Researcher: The target is 4-carboxymuconolactone decarboxylase from Alphaproteobacteria.

Target sequence: MAELDDKQESGIAFITGVMGEKFGDAFRASAQADGFSSDITRMAAGWAFHDAWQHPGIGRKEKSIAIISALIASRQALELKNHVKIGIANGLTVKELEGILVQLTPYVGFPCIASAQTAVIEAMREAGISPDGLETSEERGLL

Starting binder sequence: SEQEEMEEIKEQFEEWAKERGLDINSLSPKDFGDNLIDFIEEEGLPDPAAIILYFLVNYLGLI

Predicted complex (target, then binder):
Amino acid sequence: MAELDDKQESGIAFITGVMGEKFGDAFRASAQADGFSSDITRMAAGWAFHDAWQHPGIGRKEKSIAIISALIASRQALELKNHVKIGIANGLTVKELEGILVQLTPYVGFPCIASAQTAVIEAMREAGISPDGLETSEERGLL
Amino acid sequence: SEQEEMEEIKEQFEEWAKERGLDINSLSPKDFGDNLIDFIEEEGLPDPAAIILYFLVNYLGLI
């Protein structure tokens, strides 16, 4: 069973916080096993979940903004929904999500933003943000 | 092939979740994680590491 280094332990704690204890325990077991996928799992822990997600250059909220913007531009709707949910957990507000969409419109174009709006609204509702707790599309003039 | 195998596992997970009233595309990250592990364990699937990595890349976009 492979011994995990400090970066890998930190990365596992990160993904456990995002995906829950069941996932975190299975991810740890995969990282400690011997096999092809175990090397990739250890790389995910140390590089993605530690080196990138915990890099001190920008905070978790700013990292989420960067990822969300990239996913909007590449039209990856499923991944976008997941990262909007993560972004909310990292402190993004409805107003800030609207601001991202507005700022990106002249750079990615209206068709791309129309697709992104649907995914963002669905992600907010799936994250437990009630439509009654949000301004309506009519009140905002965007939706 | 391995890609075909993973696509089949993805379809099986979607069906497993649907039988339980769940749409995996609408789950929170924690609920997705809980249900994915329950699915792997209940179905006795081999190579959980490969399945977990597949979903991290192709469904969650976390790596």

Modeller: Every structure and every change in binding here is computed, not measured.

Researcher: The binder's Ala49, in its third helix, rests against the target's Ser30. Say whether Ala49Thr raises predicted binding.

Modeller: It doesn't; predicted binding is flat. Threonine adds a hydrogen bond to the target's Ser30 and reaches Ser37. A new hydrogen bond may only replace one made with water, which could explain the lack of gain. The starting design remains the parent sequence, the best so far, on which each variant is built.

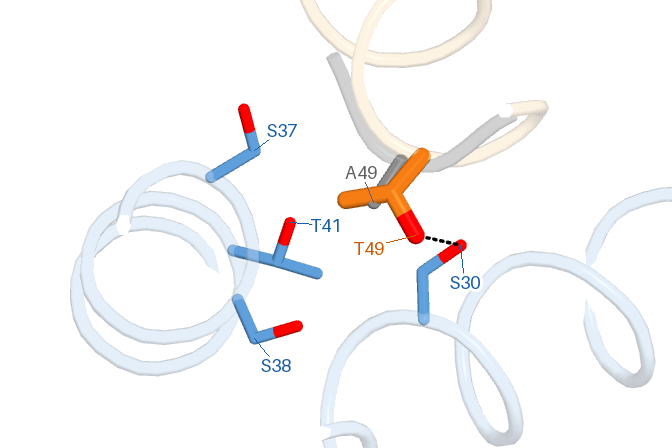
Ala49Thr beside the target's Ser30, Ser37, Ser38 and Thr41, with the old side chain gray, the new one orange and target residues blue. Here and below, any dashes link polar atoms that lie close in one sampled model; the text follows the consensus of the predictions, so the two can differ.

Researcher: Next door, the binder's Ala50 only grazes the target's Ser37. If the Ala50Pro variant were built, would it be expected to outbind the parent sequence?

Modeller: Probably not; they'd be even. Proline is just as marginal a contact for Ser37. It often disrupts helices, but is presumably tolerated this near the start of one.

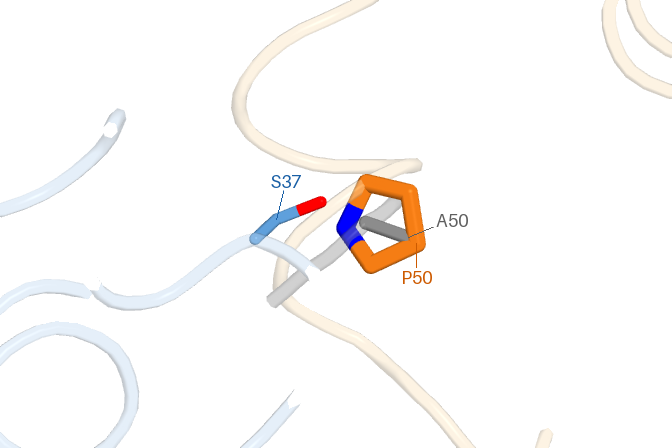
Ala50Pro beside the target's Ser37.

Researcher: In the binder's second helix, Pro29 lies against the target's Val18 and Lys85, and Ile37 against its Lys22, Phe23 and Ala26. Does Pro29Leu + Ile37Val make the modelled binder stickier?

Modeller: No, about equally sticky in the prediction. Leucine keeps the target's Val18 and trades Lys85 for Met19, Asn82 and Ile86, while the smaller valine retains isoleucine's partners. Both changes may be neutral, or they may cancel.

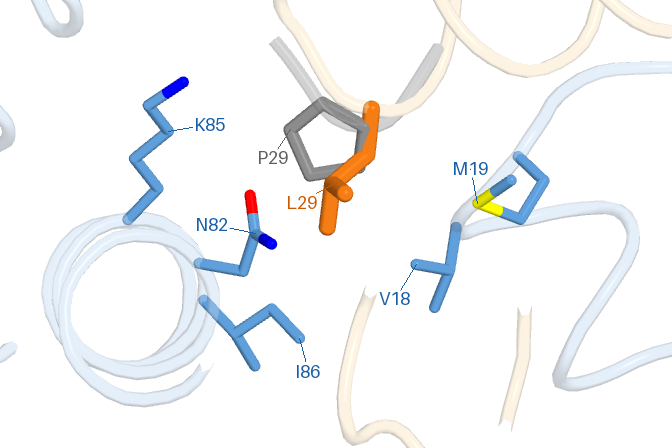
Pro29Leu among the target's Val18, Met19, Asn82, Lys85 and Ile86.

Researcher: The binder's loop residue Leu27 makes a backbone hydrogen bond to the target's Lys85, and Ile52, in the third helix, sits on the target's Phe23 and Ala26. How does Leu27Ile + Ile52Met stack up against the parent sequence?

Modeller: Roughly level in predicted binding. The longer methionine also reaches the target's Phe27, but Ile27 has no lasting contact, and some packing against the target's Ser30, Ser37 and Glu126 goes. Gains and losses may balance.

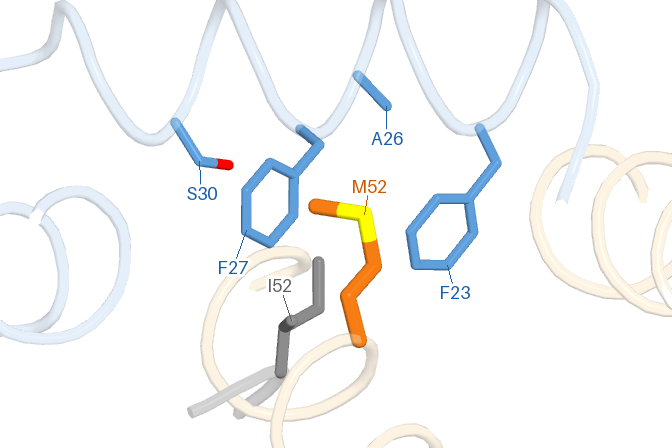
Ile52Met with the target's Phe23, Ala26, Phe27 and Ser30.

Researcher: The binder's Ser26 touches and hydrogen-bonds to the target's Glu126, beside Leu27 and its backbone bond to the target's Lys85. Say whether Ser26Ile + Leu27Met raises predicted binding.

Modeller: It doesn't; the prediction stays flat. Isoleucine has no hydroxyl to offer Glu126, and methionine makes no consistent contact. The binder's Asn58 gains a backbone bond to the target's Asn82, which might compensate, or these loop bonds may simply be worth little.

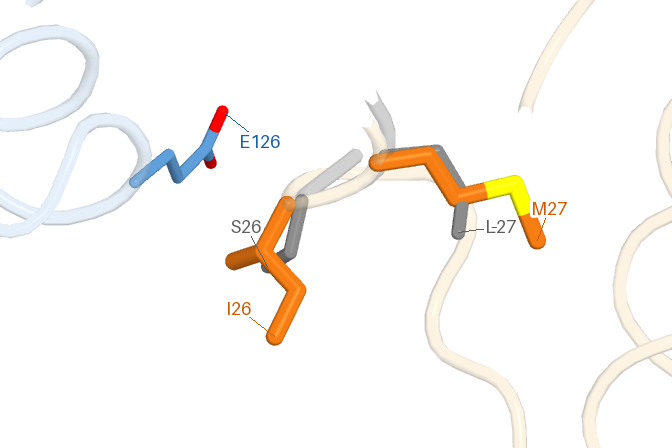
Ser26Ile + Leu27Met near the target's Glu126, with the old binder laid onto the new pose.

Researcher: Leu56, in the binder's third helix, nestles against the target's Phe23, Phe27 and Phe49. Would a Leu56Asp variant be expected to beat the parent sequence?

Modeller: Probably not; it would fall far short. Of those rings, aspartate touches only Phe23, and the binder's loop loses hydrogen bonds to the target's Lys85 and Glu126. The likely cost is giving up hydrophobic packing while placing a charge where nothing can replace the water around it.

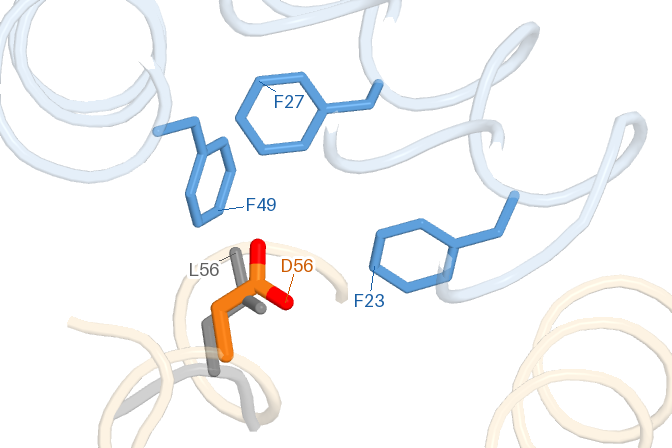
Leu56Asp facing the target's Phe23, Phe27 and Phe49.

Researcher: Back to the binder's Ile37, against the target's Lys22, Phe23 and Ala26. Does Ile37Tyr make the binder stickier in the model?

Modeller: No, it is predicted to be far less sticky. No reliable bound arrangement emerges, so there are no new contacts to read. Valine was tolerated here in a paired substitution, which suggests the tyrosine ring is too bulky.

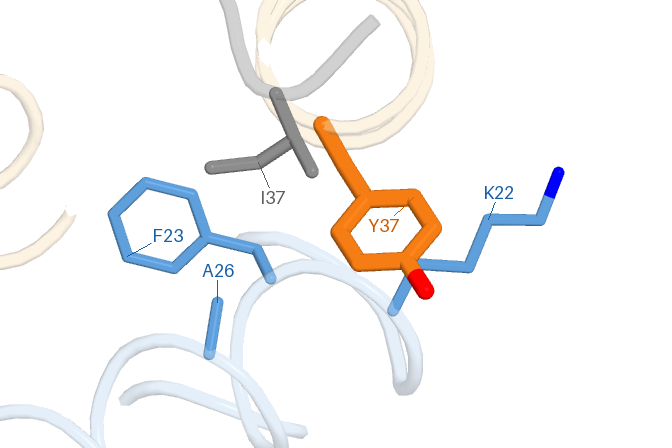
Ile37Tyr with the target's Lys22, Phe23 and Ala26.

Researcher: The binder's Leu27 holds the target's Lys85 through a backbone bond. How does Leu27Phe compare with the parent sequence?

Modeller: Roughly level, by prediction. Phenylalanine finds no stable partner, and the binder's Ser26 lets go of the target's Glu126 as Asn25 moves against it. Like isoleucine and methionine here, it seems to add hydrophobic surface the target doesn't use.

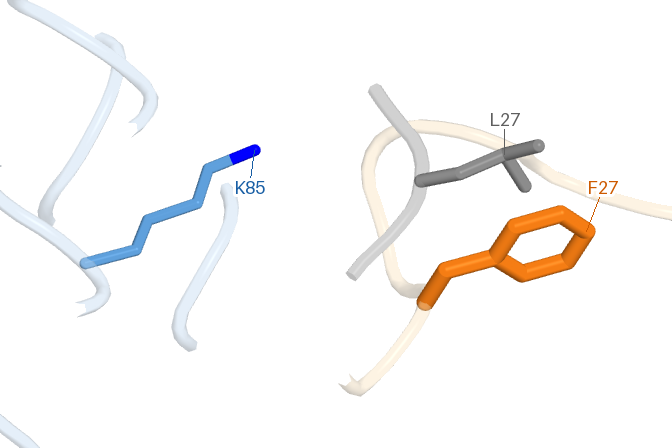
Leu27Phe near the target's Lys85.

Researcher: The binder's Asp34, in the second helix, touches the target's Lys22, while Ile52 covers the target's Phe23 and Ala26. Say whether Asp34Leu + Ile52Lys raises predicted binding.

Modeller: It doesn't; it lowers it sharply, and the model cannot place the binder with confidence. Leucine removes a negative charge beside the target's Lys22, and lysine brings a positive one onto a hydrophobic patch. Either or both could be responsible.

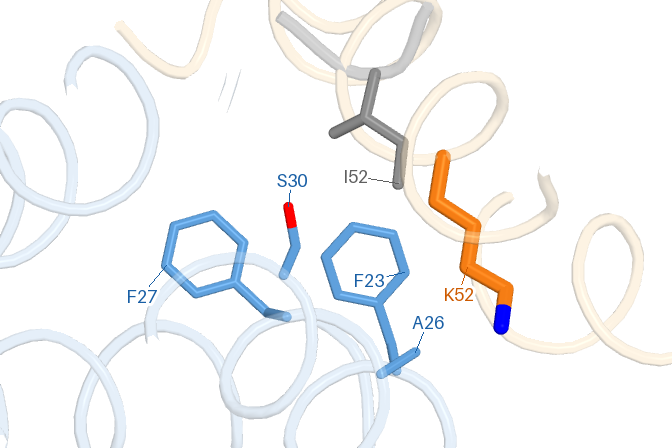
Ile52Lys with the target's Phe23, Ala26, Phe27 and Ser30.

Researcher: Besides Ile52 on the target's Phe23 and Ala26, the binder's third helix has Tyr59, which leans on the target's Leu78 and makes a backbone bond to its Asn82. Would Ile52Gln + Tyr59His be expected to outbind the parent sequence?

Modeller: Most likely, yes, and it becomes the parent sequence. Glutamine keeps isoleucine's packing and adds a hydrogen bond to the target's Ser30. Histidine preserves tyrosine's contacts, and the binder's Pro29 and Leu60 now touch the target's Ile86 and Asn82, respectively. The smaller ring may seat better, or the uncharged amide may suit the patch's polar edge; this pair cannot separate the two.

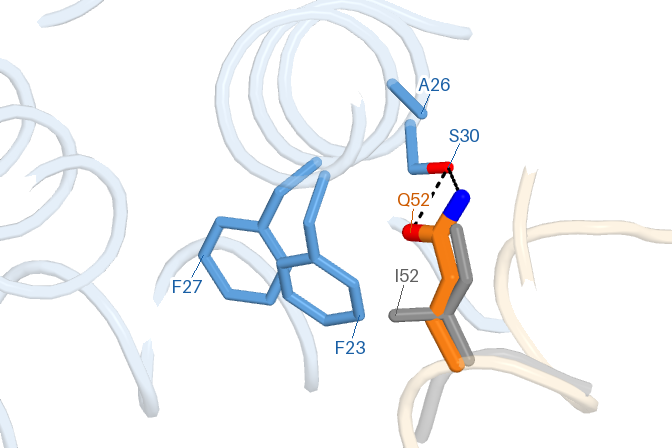
Ile52Gln with the target's Phe23, Ala26, Phe27 and Ser30.

Researcher: The binder's Gln52 now touches the target's Phe23, Ala26 and Ser30, and Leu56 meets its Phe23, Phe27 and Phe49. Does Gln52Tyr + Leu56Ala make the modelled binder stickier?

Modeller: No, far less sticky in the prediction, with no trustworthy pose. Alanine probably leaves a hollow among the phenylalanines, and tyrosine, a helical turn away, may crowd its own site instead of filling the gap.

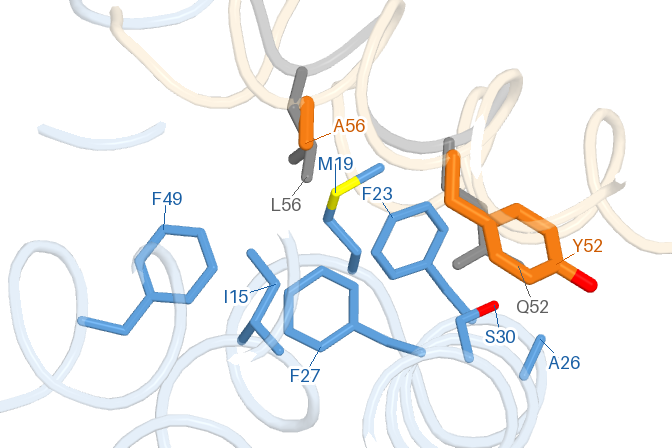
Gln52Tyr + Leu56Ala laid onto the earlier design's pose, with the target's Ile15, Met19, Phe23, Ala26, Phe27, Ser30 and Phe49.

Researcher: The binder's Ile37 still lies against the target's Lys22, Phe23 and Ala26. How does Ile37Phe stack up against the parent sequence?

Modeller: Far behind it in predicted binding, again without a dependable pose. Phenylalanine lacks tyrosine's hydroxyl yet fares similarly, so the ring's size and shape are the likely problem.

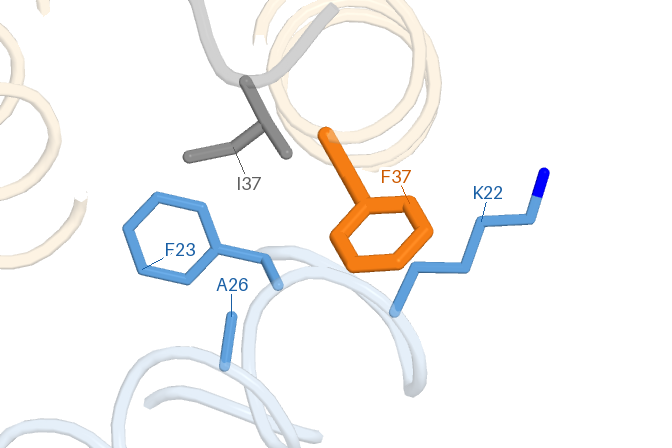
Ile37Phe with the target's Lys22, Phe23 and Ala26.

Researcher: Ser28, in the loop before the binder's second helix, just brushes the target's Lys85. Say whether Ser28Met raises predicted binding.

Modeller: It does, and this variant becomes the parent sequence. Methionine settles against the target's Lys85 and Ala127. Its flexible, nonpolar chain probably covers the hydrocarbon stem of the lysine and the alanine's methyl group, surface that serine is too short to use. That apparently outweighs the binder losing Ser26's backbone bond to Lys85 and Pro29's contact with the target's Ile86.

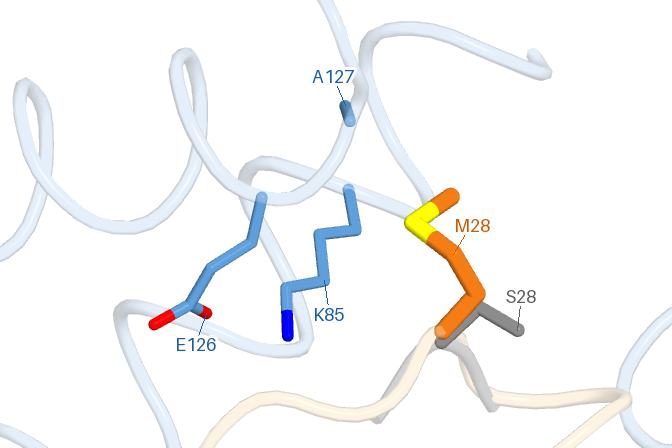
Ser28Met beside the target's Lys85, Glu126 and Ala127.

Researcher: The binder's Ser26 hydrogen-bonds to the target's Glu126, and Leu53, in the third helix, rests on the target's Ile40. If Ser26Thr + Leu53Gln were built, would it be expected to beat the parent sequence?

Modeller: Probably not; they'd be even. Threonine still touches Glu126, but its hydrogen bond is a backbone one to the target's Lys85. Glutamine stays on Ile40 and bonds to the target's Thr41 and the backbone of Ser37. These bonds may only repay the cost of shedding water.

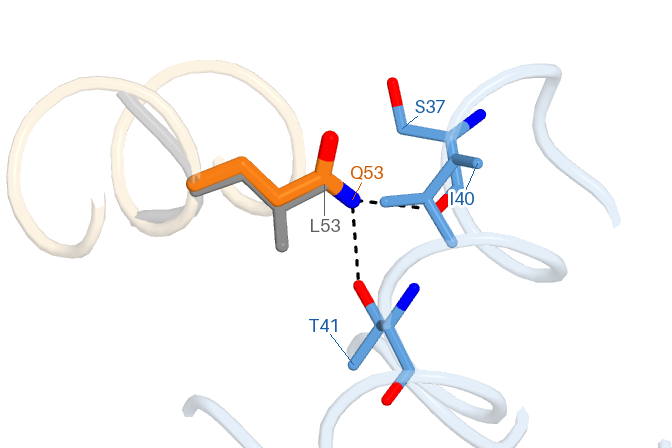
Leu53Gln with the target's Ser37, Ile40 and Thr41.

Researcher: Phe32, in the binder's second helix, hardly reaches the target's Met19. Leu62, in the binder's tail, sits among the target's Met19, Phe49, Trp53, His83 and Ile86. Does Phe32Ile + Leu62Ala make the binder stickier in the model?

Modeller: No, it is predicted to be far less sticky. Alanine only skims the target's Phe49, Trp53 and His83, and isoleucine only skims its Asn82. Emptying leucine's hydrophobic pocket is the likeliest cause, though replacing Phe32 could also disturb the binder's own packing.

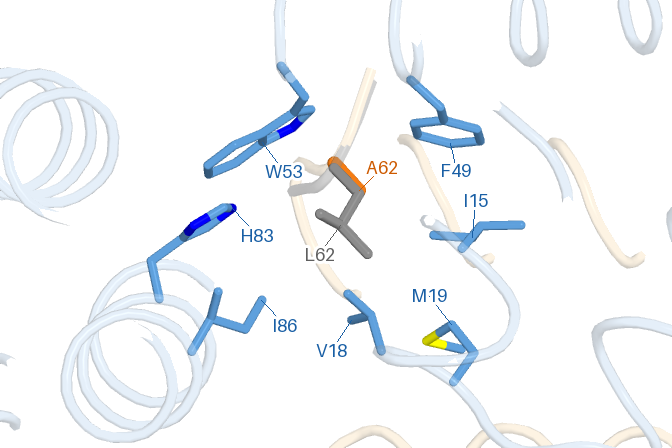
Leu62Ala among the target's Ile15, Val18, Met19, Phe49, Trp53, His83 and Ile86.

Researcher: The binder's Asp34 touches the target's Lys22. Leu60, ending the third helix, lies on the target's Met19 and Asn82 and makes a backbone bond to its His83. How does Asp34Glu + Leu60Thr compare with the parent sequence?

Modeller: Roughly level in predicted binding. Glutamate keeps the negative charge but only glances off the target's Met19 and Lys22. Threonine loses Asn82 while retaining Met19 and the backbone bond, which may be enough here.

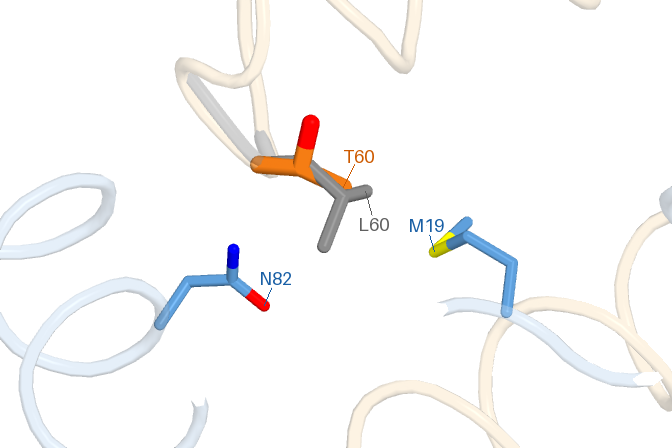
Leu60Thr beside the target's Met19 and Asn82.

Researcher: Lys30, in the binder's second helix, rests on the target's Met19, and Leu56 on its Phe23, Phe27 and Phe49. Say whether Lys30Glu + Leu56Ala raises predicted binding.

Modeller: It doesn't; it lowers it. Glutamate keeps Met19 and adds the target's Gly20, but alanine makes no lasting contact, and hydrogen bonds to the target's Ser30 and Asn82 disappear. Every variant that replaces Leu56 falls behind, so I suspect the alanine, although the charge reversal may contribute.

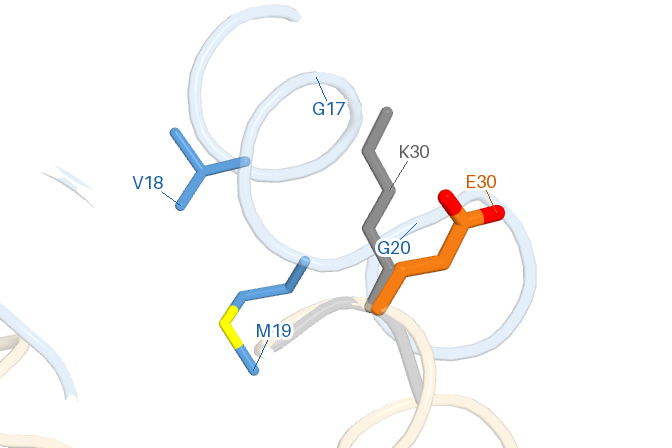
Lys30Glu with the target's Gly17, Val18, Met19 and Gly20.

Researcher: The binder's Gln52 lies on the target's Phe23 and Ala26 and hydrogen-bonds to its Ser30. Would the reversion Gln52Ile be expected to outbind the parent sequence?

Modeller: Probably not; they'd be even. Isoleucine keeps the packing without the hydrogen bond, and the binder's His59 loses its hold on the target's Leu78 and Asn82. So the Ser30 bond looks dispensable. That hints that His59 mattered in the earlier gain, but it was never tried alone, and these contacts don't settle it.

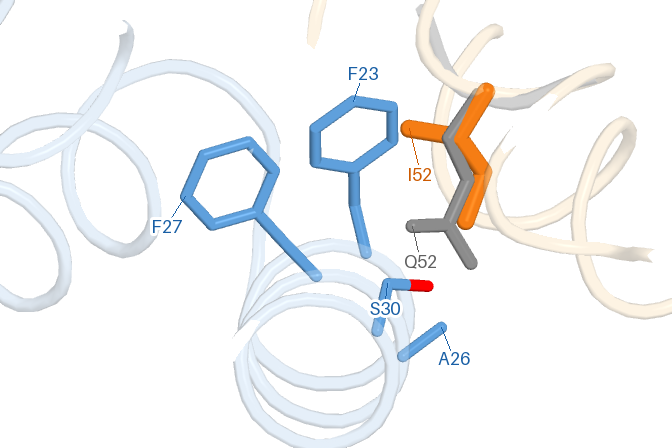
Gln52Ile with the target's Phe23, Ala26, Phe27 and Ser30.

Researcher: The binder's Leu53 rests on the target's Ile40. Does Leu53Ile make the modelled binder stickier?

Modeller: No, about equally sticky in the prediction. Isoleucine lies on Ile40 too, and with the same size and similar greasiness it probably covers much the same surface.

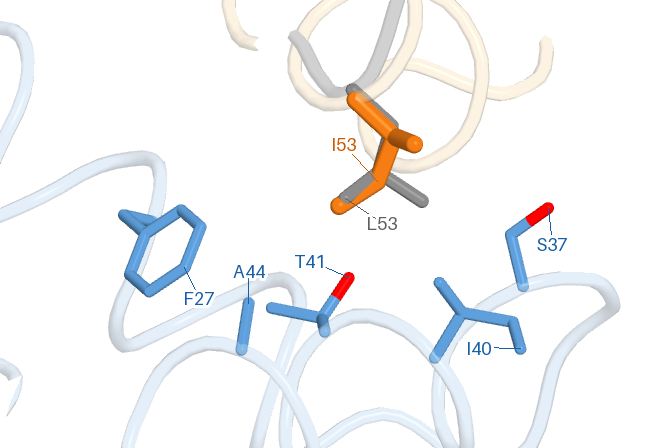
Leu53Ile with the target's Phe27, Ser37, Ile40, Thr41 and Ala44.

Researcher: Which design comes out best overall?

Modeller: The one carrying Ser28Met + Ile52Gln + Tyr59His. It is predicted to bind far better than the starting design, with a confidently modelled interface.

Final binder sequence: SEQEEMEEIKEQFEEWAKERGLDINSLMPKDFGDNLIDFIEEEGLPDPAAIQLYFLVNHLGLI

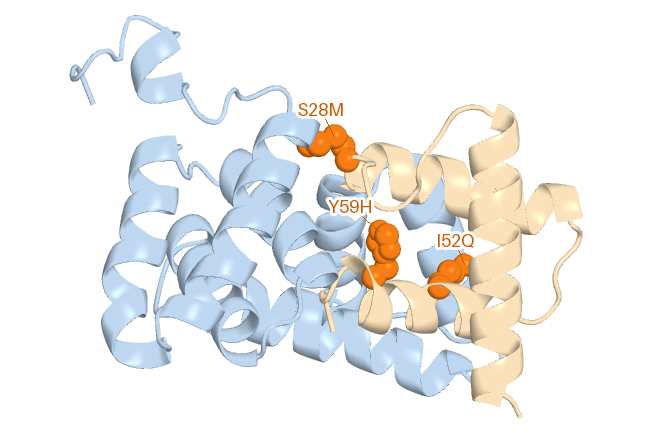
The whole final complex, with the target pale blue, the binder pale orange and side chains that differ from the start as orange spheres.

Researcher: What does this target want from a binder?

Modeller: The predictions favor well-fitted hydrophobic side chains: leucine at binder position 56 against the target's Phe23, Phe27 and Phe49, a compact branched residue at 37, and probably leucine at 62, in the pocket by the target's Trp53. At the edge, they favor methionine at 28 over the target's Lys85 and Ala127. Gln52 with His59 is favored as a pair, though isoleucine serves about equally at 52. Binder positions 26, 27, 49 and 53 tolerate variety, and extra hydrogen bonds at 49 and 53 bring no predicted gain.

The predictions argue against aromatic rings at binder position 37 and aspartate at 56. On evidence from paired substitutions only, they also discourage alanine at 56 or 62, lysine or tyrosine at 52, and removing the negative charge at 34 beside the target's Lys22.